# Mutations in a minibinder against a Bacteroidales protein-tyrosine-phosphatase

The target is a protein-tyrosine-phosphatase from Bacteroidales.

Target sequence: MWPFSPSTTTLACSGLLEGATDWHSHILPGVDDGIKTIDETFDTLRTMKEAGVARVYLTPHIMEDVPNTPCALRQHFERLCESTADVADMPELALGAENMLDTVFSGRLTERDLIPISARTPGHADTLLVETSFANPPMGLYEILSDTLKAGYFPMLAHPERYLYMSESDYTRLRREGVMLQLNLPSIAGFYGPQVKQRAIHLLKKGMYDFTGSDTHSLKWYRRLLEAPIPRSLVKHLAPIMSPR

Starting binder sequence: MSEEIRRLMRRLATLAKRIEGLLALLFKGDITPKEQKALNDSVAAFQETRKQYKEAKEREARQ

Folding the sequences together gives this model.
Amino acid sequence: MWPFSPSTTTLACSGLLEGATDWHSHILPGVDDGIKTIDETFDTLRTMKEAGVARVYLTPHIMEDVPNTPCALRQHFERLCESTADVADMPELALGAENMLDTVFSGRLTERDLIPISARTPGHADTLLVETSFANPPMGLYEILSDTLKAGYFPMLAHPERYLYMSESDYTRLRREGVMLQLNLPSIAGFYGPQVKQRAIHLLKKGMYDFTGSDTHSLKWYRRLLEAPIPRSLVKHLAPIMSPR
Amino acid sequence: MSEEIRRLMRRLATLAKRIEGLLALLFKGDITPKEQKALNDSVAAFQETRKQYKEAKEREARQ
């Protein structure tokens, strides 16, 4: 036998996307640095559904430089939902936000001016998708995360593998303090280079991640992600976190 | 603060700004292969410089 189990696979061919939830995307049109037009949003959502994705969270940025408000974002989301109501082969849509952990967020947390991801189990806390700076360590990161928990929300830290200032002990501490971690699928596909990829693979193999997301900014981005080679050995580590409850 | 630590902090800041600019190209879908290589190299340099910074901070804390 020429036993080629190729050393790589793709998200498209692996079966990993069947029934998956995408917890992180910039597909809501015209509100941030992601997709700009309703037509591209439709094409992207249809592509995700065709690949097997069952549910997509639209998580536009909220940060000082992208001063979206929950009210405006809900209105944009409602319009999108109206536009997709009669369109076949769409994933289930839900709205969230990618919250930069900045002083604007601290104020919004105090005022409860938020778009939480709703808990599915009655009595459980809702989730807030949060991010911090790629290269610059934030002042008071653990204080802001603690405040989020005290306000009654589970923080889900986006793409922790991209935070160049974090060490192994930082990831362990985050999880110990109740922070959930969301893997950015482009990281293991090499979108952010080999250093971020290696870190993502390491954390994934150690079971540190709770959720996955595409961080989709365009249809081209998602098509690239679907076809990018990923190590086949990761399939067993990814499968448990592609459709968490 | 020692001259070594100040130098390393300045290099980290320079690399962070370079990385941020290259990431903006990546997110827009405009990154070229040359710019992708520059991103990869800058991330590696940032990681190495940060390692040196932490080691220098530990050495000076022992003094």
């Amino acid at each position: 036998m020429w036993p080629f189990s190729p050393s790589t696979t793709t998200l498209a061919c692996s079966g990993l996307l069947e029934g998956a939830t995408d917890w992180h995307s910039h597909i809501l049109p015209g509100v941030d640095d992601g997709i700009k037009t309703i037509d591209e949003t439709f094409d992207t959502l249809r592509t995700m559904k065709e690949a097997g994705v069952a549910r997509v969270y639209l998580t536009p940025h909220i940060m000082e430089d992208v001063p979206n408000t929950p009210c405006a974002l809900r209105q944009h989301f409602e319009r999108l939902c109206e536009s997709t109501a009669d369109v076949a082969d769409m994933p289930e849509l839900a709205l969230g936000a990618e919250n930069m952990l900045d002083t604007v967020f601290s104020g919004r947390l105090t005022e409860r001016d938020l778009i939480p991801i709703s808990a599915r189990t009655p009595g459980h806390a809702d989730t807030l998708l949060v991010e911090t700076s790629f290269a610059n360590p934030p002042m008071g990161l653990y204080e802001i995360l603690s405040d989020t928990l005290k306000a009654g929300y589970f923080p889900m830290l986006a793409h922790p593998e991209r935070y160049l200032y974090m060490s192994e002990s930082d990831y362990t501490r985050l999880r110990r303090e109740g922070v959930m971690l969301q893997l950015n699928l482009p990281s293991i596909a090499g979108f952010y280079g080999p250093q971020v990829k290696q870190r993502a693979i390491h954390l994934l193999k150690k079971g540190m991640y709770d959720f996955t997301g595409s961080d989709t900014h365009s249809l081209k981005w998602y098509r690239r992600l679907l076809e990018a080679p990923i190590p086949r050995s990761l399939v067993k580590h990814l499968a448990p976190i592609m459709s968490p409850r | 603060m020692s001259e070594e630590i100040r130098r390393l902090m300045r290099r980290l800041a320079t690399l962070a700004k370079r990385i941020e600019g290259l990431l903006a190209l990546l997110f827009k879908g405009d990154i070229t292969p040359k710019e992708q290589k520059a991103l990869n190299d800058s991330v590696a340099a940032f990681q190495e410089t940060r390692k040196q910074y932490k080691e220098a901070k530990e050495r000076e804390a022992r003094q």

All structures and outcomes described here are computed predictions that have not been checked by measurement.

## L26K

With L26K, interaction with the target is predicted to be strongly disfavored. In the starting design, our first template, binder Leu26 rests against the target's Phe191, Tyr192 and Trp221. The lysine candidate cannot be placed reliably on the target, plausibly because burying a charge among these rings is costly. Leu26 stays.

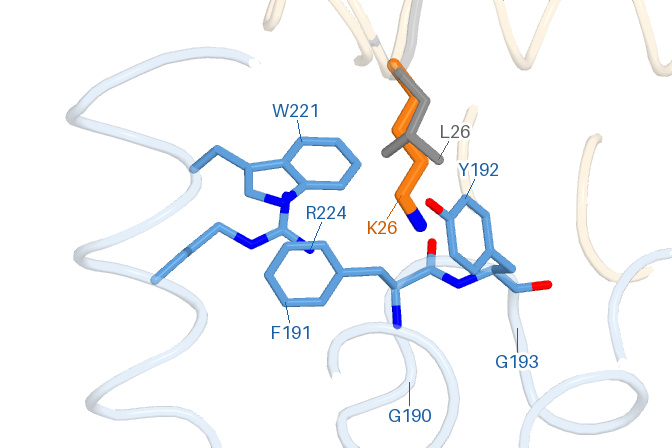
L26K overlaid on the template's pose, with the old side chain gray, the new one orange, and target residues including Phe191, Tyr192 and Trp221 blue. These views use one predicted model apiece and draw its polar contacts as dashes; some don't hold up in repeat predictions, and the text doesn't count them.

## F27R

The predicted effect of F27R on binding is favorable. Binder Phe27 lies against target Tyr192, His217 and Trp221. Arginine gives up Tyr192 but forms a salt bridge with target Asp33, while its backbone hydrogen-bonds to target Ser218. Elsewhere, binder Asp30 gains a salt bridge with target Lys220. These pairings appear to outweigh the nearby positive charge of target Arg162, and the candidate becomes the template.

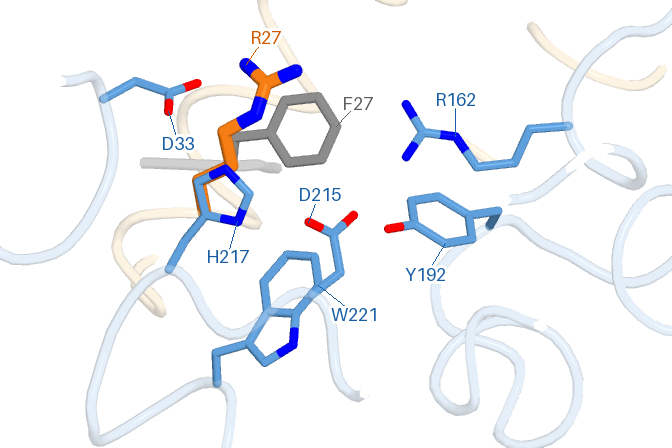
F27R with target Asp33, Arg162, Tyr192, His217 and Trp221.

## R27Y

Our model suggests that R27Y hinders recognition of the target. Binder Tyr27 retains the contacts with target His217, Ser218 and Trp221 and adds a hydrogen bond to Arg162. The salt bridge to target Asp33 is lost, however, and a neutral hydrogen bond seems an inadequate replacement. The template keeps Arg27.

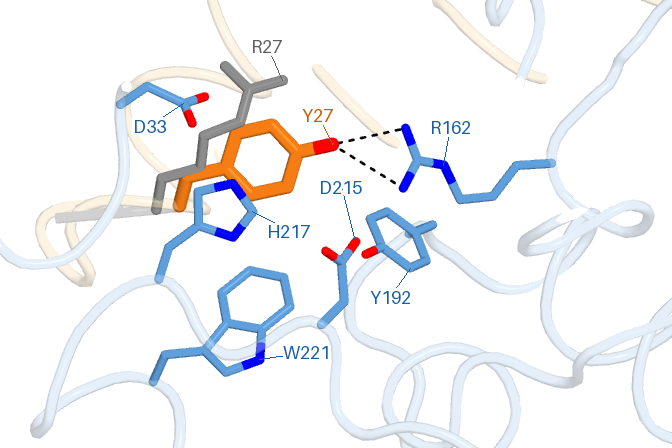
R27Y with target Asp33, Arg162, His217 and Trp221.

## R27F/R50Y

If we introduce R27F/R50Y, we expect binding to hold roughly steady. Binder Phe27 still meets target His217 and Trp221 but lacks the links to Asp33 and Ser218. Binder Tyr50 leans on target Tyr165, as arginine does. Since phenylalanine has already ranked below arginine at position 27, Tyr50 may be offsetting a loss. The template is unchanged.

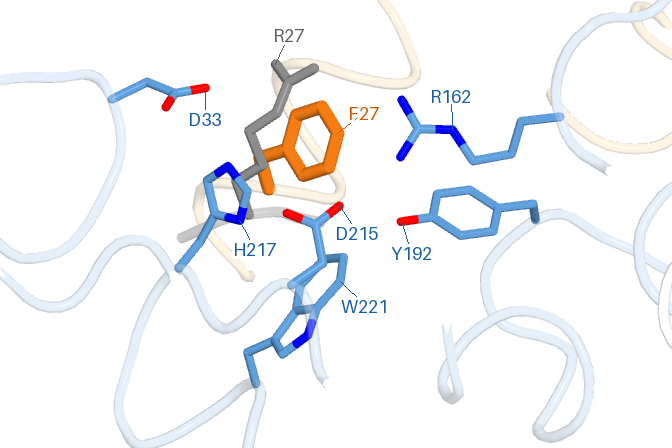
R27F with target Asp33, Tyr192, His217 and Trp221.

## E20I/R27V

Under E20I/R27V, the modelled interaction is strongly disfavored. In the template, Glu20 only grazes target Phe134, whereas Arg27 engages target Asp33, His217, Ser218 and Trp221. Valine is short and cannot form a salt bridge, but the candidate yields no dependable complex, and the loss cannot be assigned to either mutation alone. Neither is kept.

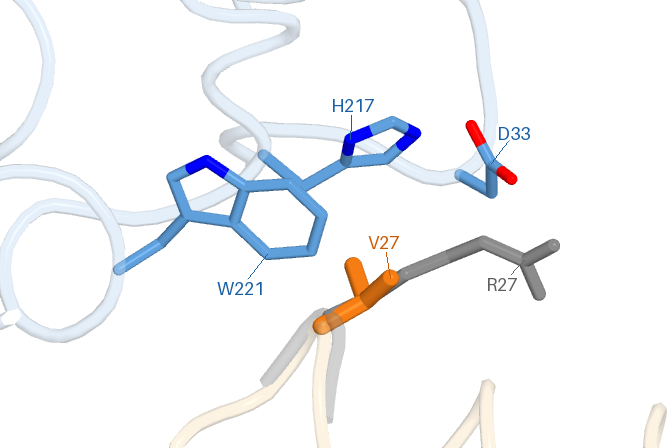
R27V overlaid on the template's pose, beside target Asp33, His217 and Trp221.

## Q36D

The computed effect of Q36D on binding is highly unfavorable. Gln36, in the binder's second helix, hydrogen-bonds to target Arg224 and to the backbone of target Phe191. Aspartate might seem a good partner for arginine, but its side chain is shorter and cannot donate a hydrogen bond. That may be why no reliable bound arrangement emerges. Gln36 stays.

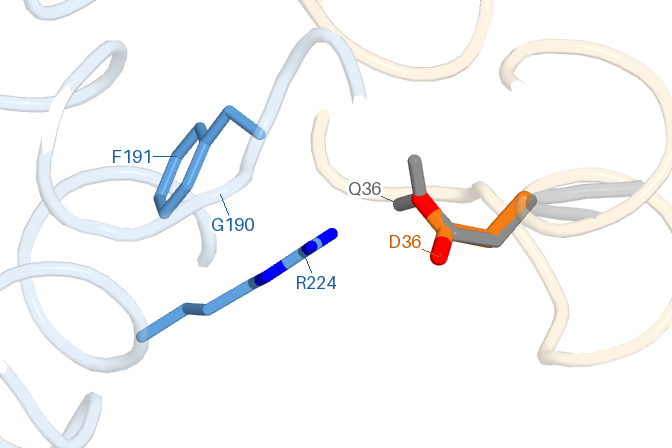
Q36D overlaid on the template's pose, beside target Gly190, Phe191 and Arg224.

## R27L/N40S

Our model suggests that R27L/N40S greatly hinders recognition. Binder Leu27 preserves packing against target His217 and Trp221 but loses the bonds to Asp33 and Ser218. Binder Asn40 sits against target Gly193 and Pro194, which the smaller serine scarcely reaches. Either loss could contribute, and both mutations are set aside.

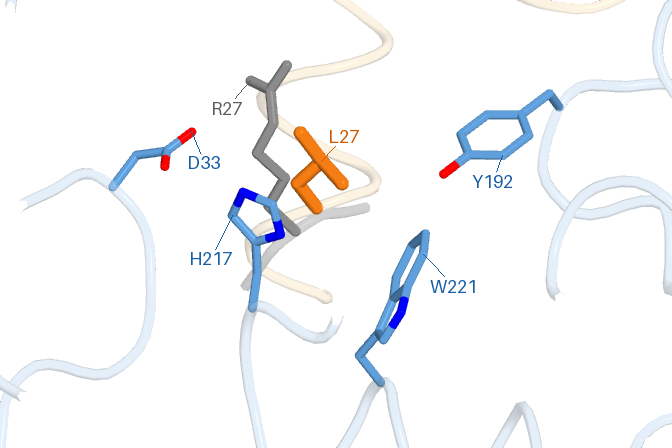
R27L with target Asp33, Tyr192, His217 and Trp221.

## L23R

If we introduce L23R, we expect much looser binding. Leu23, in the binder's first helix, contacts target Tyr192. Arginine lies against target Phe134 instead and brings its charge close to target Arg162. Repulsion and the loss of hydrophobic packing on Tyr192 are both likely costs, so Leu23 remains.

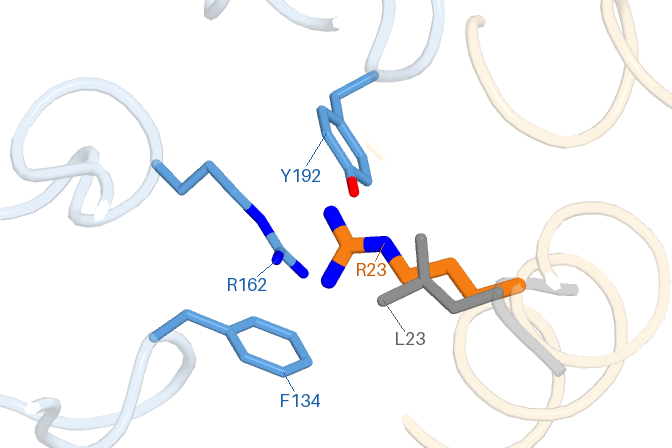
L23R with target Phe134, Arg162 and Tyr192.

## G29E

With G29E, interaction is predicted to be strongly disfavored. Gly29, in the binder's loop, makes only glancing contact with target Ser218 and Lys220. Glutamate packs against Lys220, but binder Asp30 loses its salbridge to that residue, and binder Arg27 loses its hold on target Ser218 and Trp221. New contacts farther away do not compensate. Glycine may permit a loop shape that positions its neighbors, and the template retains it.

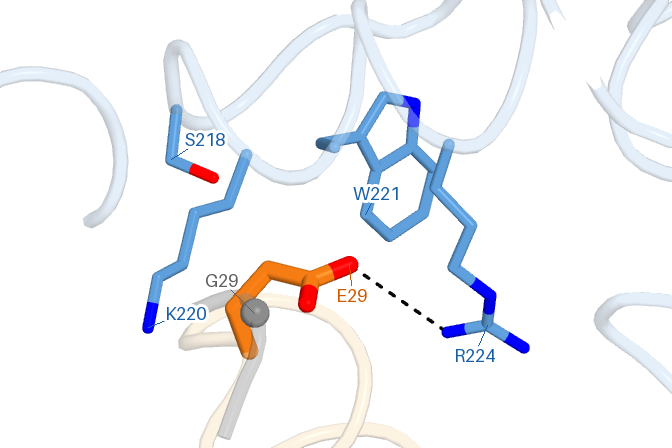
G29E with target Ser218, Lys220, Trp221 and Arg224.

## Q36I

The predicted effect of Q36I on binding is highly unfavorable, and the candidate has no trustworthy placement on the target. An isoleucine side chain cannot reproduce the hydrogen bonds from binder Gln36 to target Phe191 and Arg224. Together with Q36D, this suggests that the position needs both glutamine's reach and its amide group. Gln36 is kept.

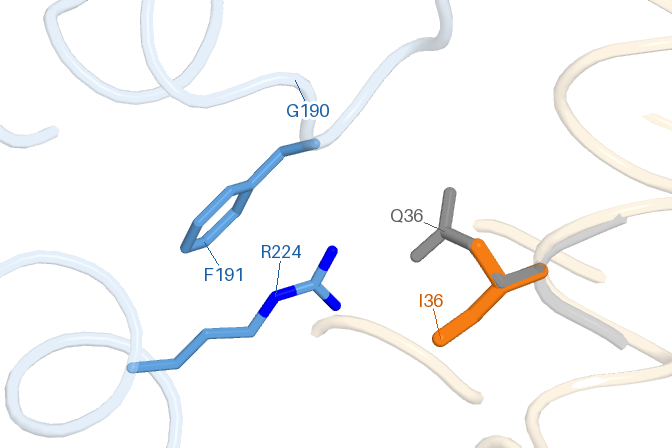
Q36I overlaid on the template's pose, beside target Gly190, Phe191 and Arg224.

## R50Y

Our model suggests that R50Y alone enhances recognition. Arg50, in the binder's second helix, contacts target Tyr165. Tyrosine keeps that contact and adds target Pro137, probably because a flat aromatic ring packs well against proline. The result supports the idea that opposing effects cancel in R27F/R50Y. The new template carries F27R/R50Y.

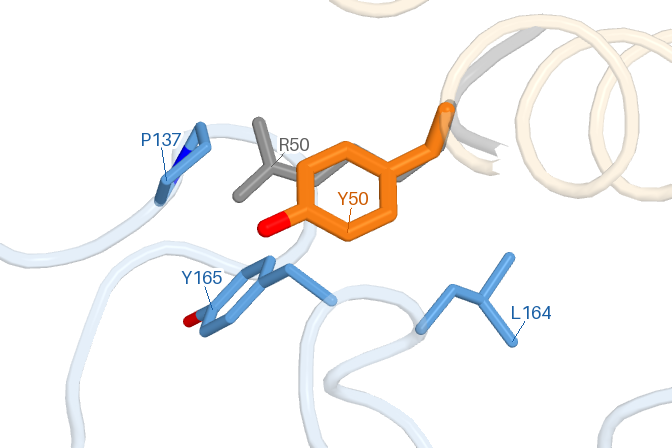
R50Y with target Pro137, Leu164 and Tyr165.

## A44L

If we introduce A44L, predicted binding stays about the same. Binder Ala44 just brushes target Gln195, and leucine makes fuller contact with it. Placing a hydrophobic group against this flexible, polar side chain apparently brings little benefit, so the template keeps Ala44.

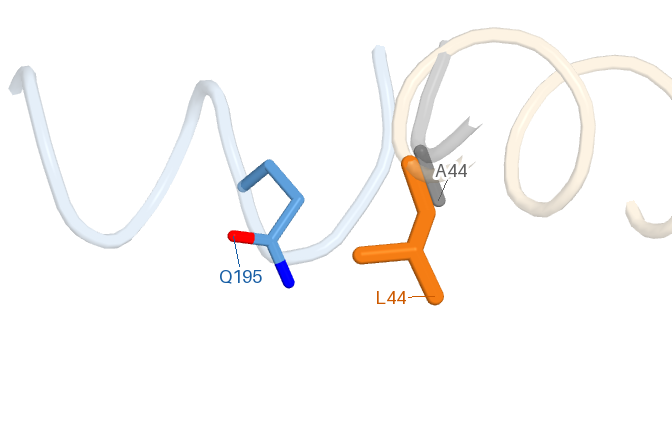
A44L with target Gln195.

## E20S/Q47M

Under E20S/Q47M, the modelled interaction is favored. Binder position 20 hardly contacts target Phe134 as either glutamate or serine. Binder Met47 keeps glutamine's contact with target Gln195 and also reaches Leu164, a natural partner for a flexible, nonpolar side chain.

Elsewhere, binder Asn40 gains a hydrogen bond to the backbone of target Gly193, binder Ala44 settles against target Gln195, and binder Arg27 is no longer close to target Arg162. Met47 offers the more obvious explanation, but neither mutation is tested alone. Both enter the template.

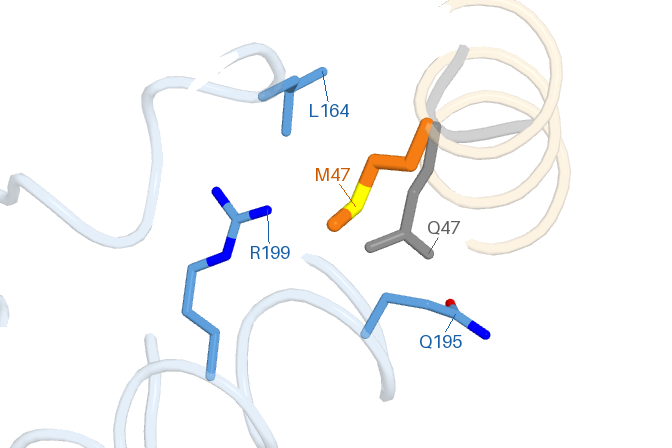
Q47M with target Leu164, Gln195 and Arg199.

## L23W

The computed effect of L23W on binding is unfavorable. Where binder Leu23 meets target Tyr192, tryptophan also reaches Phe134 and Arg162. Yet binder Asn40 loses its hydrogen bond to target Gly193, and binder Ala44 its packing against target Gln195. The bulky ring may shift how the second helix sits, so Leu23 stays.

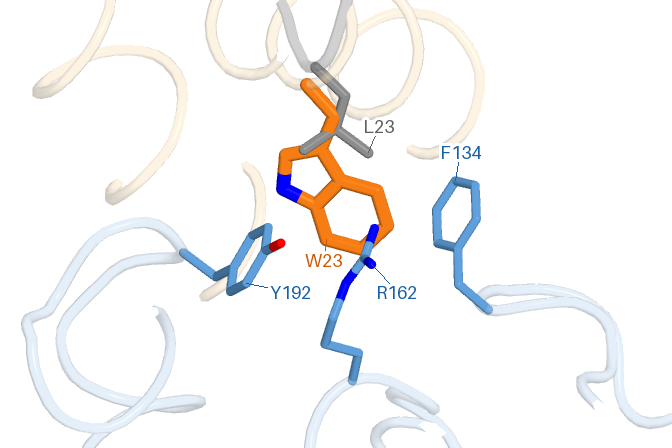
L23W with target Phe134, Arg162 and Tyr192.

## R11K

Our model suggests that R11K leaves recognition essentially unaffected. Neither arginine nor lysine at this position in the binder's first helix makes a lasting contact with the target, and the charge is conserved. The template keeps Arg11.

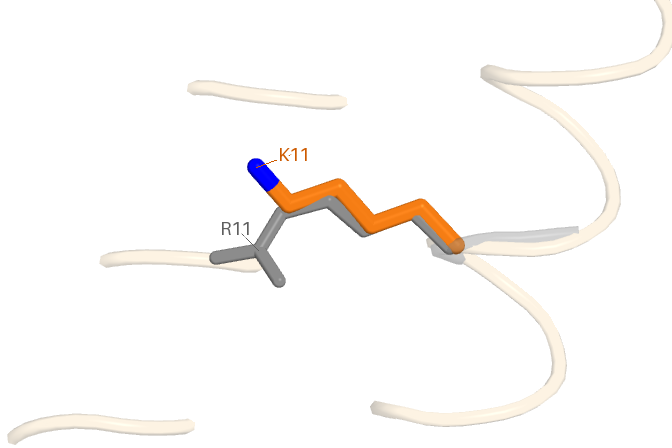
R11K, with no target residue near enough to be drawn.

## L26F

If we introduce L26F, we expect much looser binding. Like leucine, binder Phe26 contacts target Phe191 and Trp221, but it trades Tyr192 for Arg224. Binder Arg27 also loses its packing against target Trp221, and the binder's Asn40 hydrogen bond and Ala44 packing disappear. Alongside L26K, this suggests that the site selects for shape as well as hydrophobicity. Leu26 is retained.

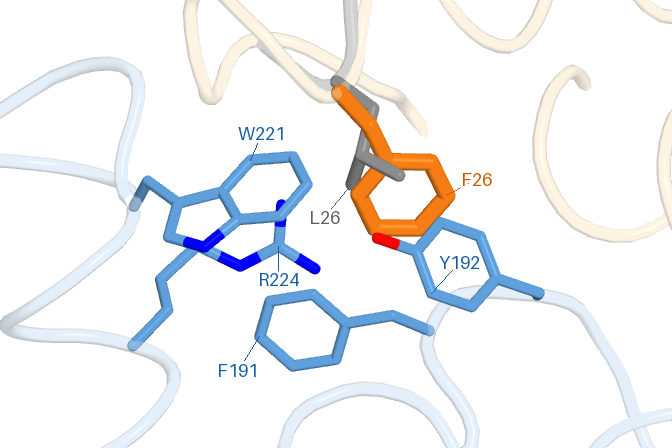
L26F with target Phe191, Tyr192, Trp221 and Arg224.

## E20S/F27R/Q47M/R50Y

The best design of the series carries E20S/F27R/Q47M/R50Y. It is predicted to bind far better than the starting design, and its interface is modelled with confidence.

Final binder sequence: MSEEIRRLMRRLATLAKRISGLLALLRKGDITPKEQKALNDSVAAFMETYKQYKEAKEREARQ

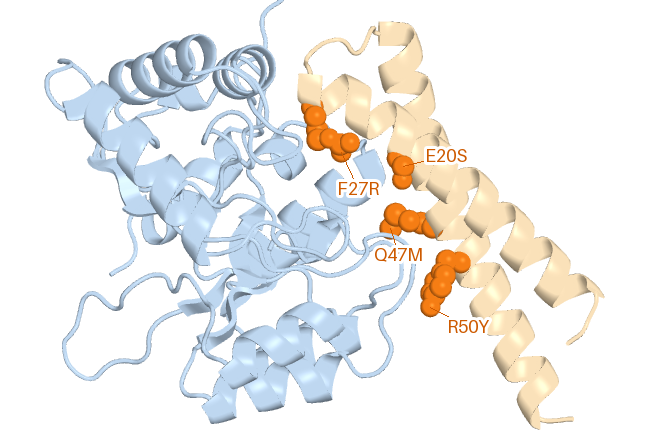
The final complex, with the target pale blue, the binder pale orange, and the side chains that differ from the start as orange spheres.

On the binder's first helix, the predictions favor aliphatic side chains against the target's aromatic rings: Ile19 on Phe134, Leu23 on Tyr192, and Leu26 among Phe191, Tyr192 and Trp221. Charge pairs lie alongside, joining binder Arg27 to target Asp33 and binder Asp30 to target Lys220, with glycine preferred at loop position 29.

On the second helix, they favor the amides of Gln36, for target Arg224 and the Phe191 backbone, and probably Asn40, for the target's Gly193 backbone. Farther along, the large side chains of binder Phe46, Met47 and Tyr50 cover target Ala135, Pro137, Leu164 and Tyr165. Binder positions 11 and 44 are indifferent to the mutations tried.

The predictions argue against positive charge or aromatic bulk at binder positions 23 and 26, an uncharged residue at 27, glutamate at 29, and a shorter or nonpolar side chain at 36. They also caution against gaining a local contact at the expense of hydrogen bonds and salt bridges elsewhere in the interface.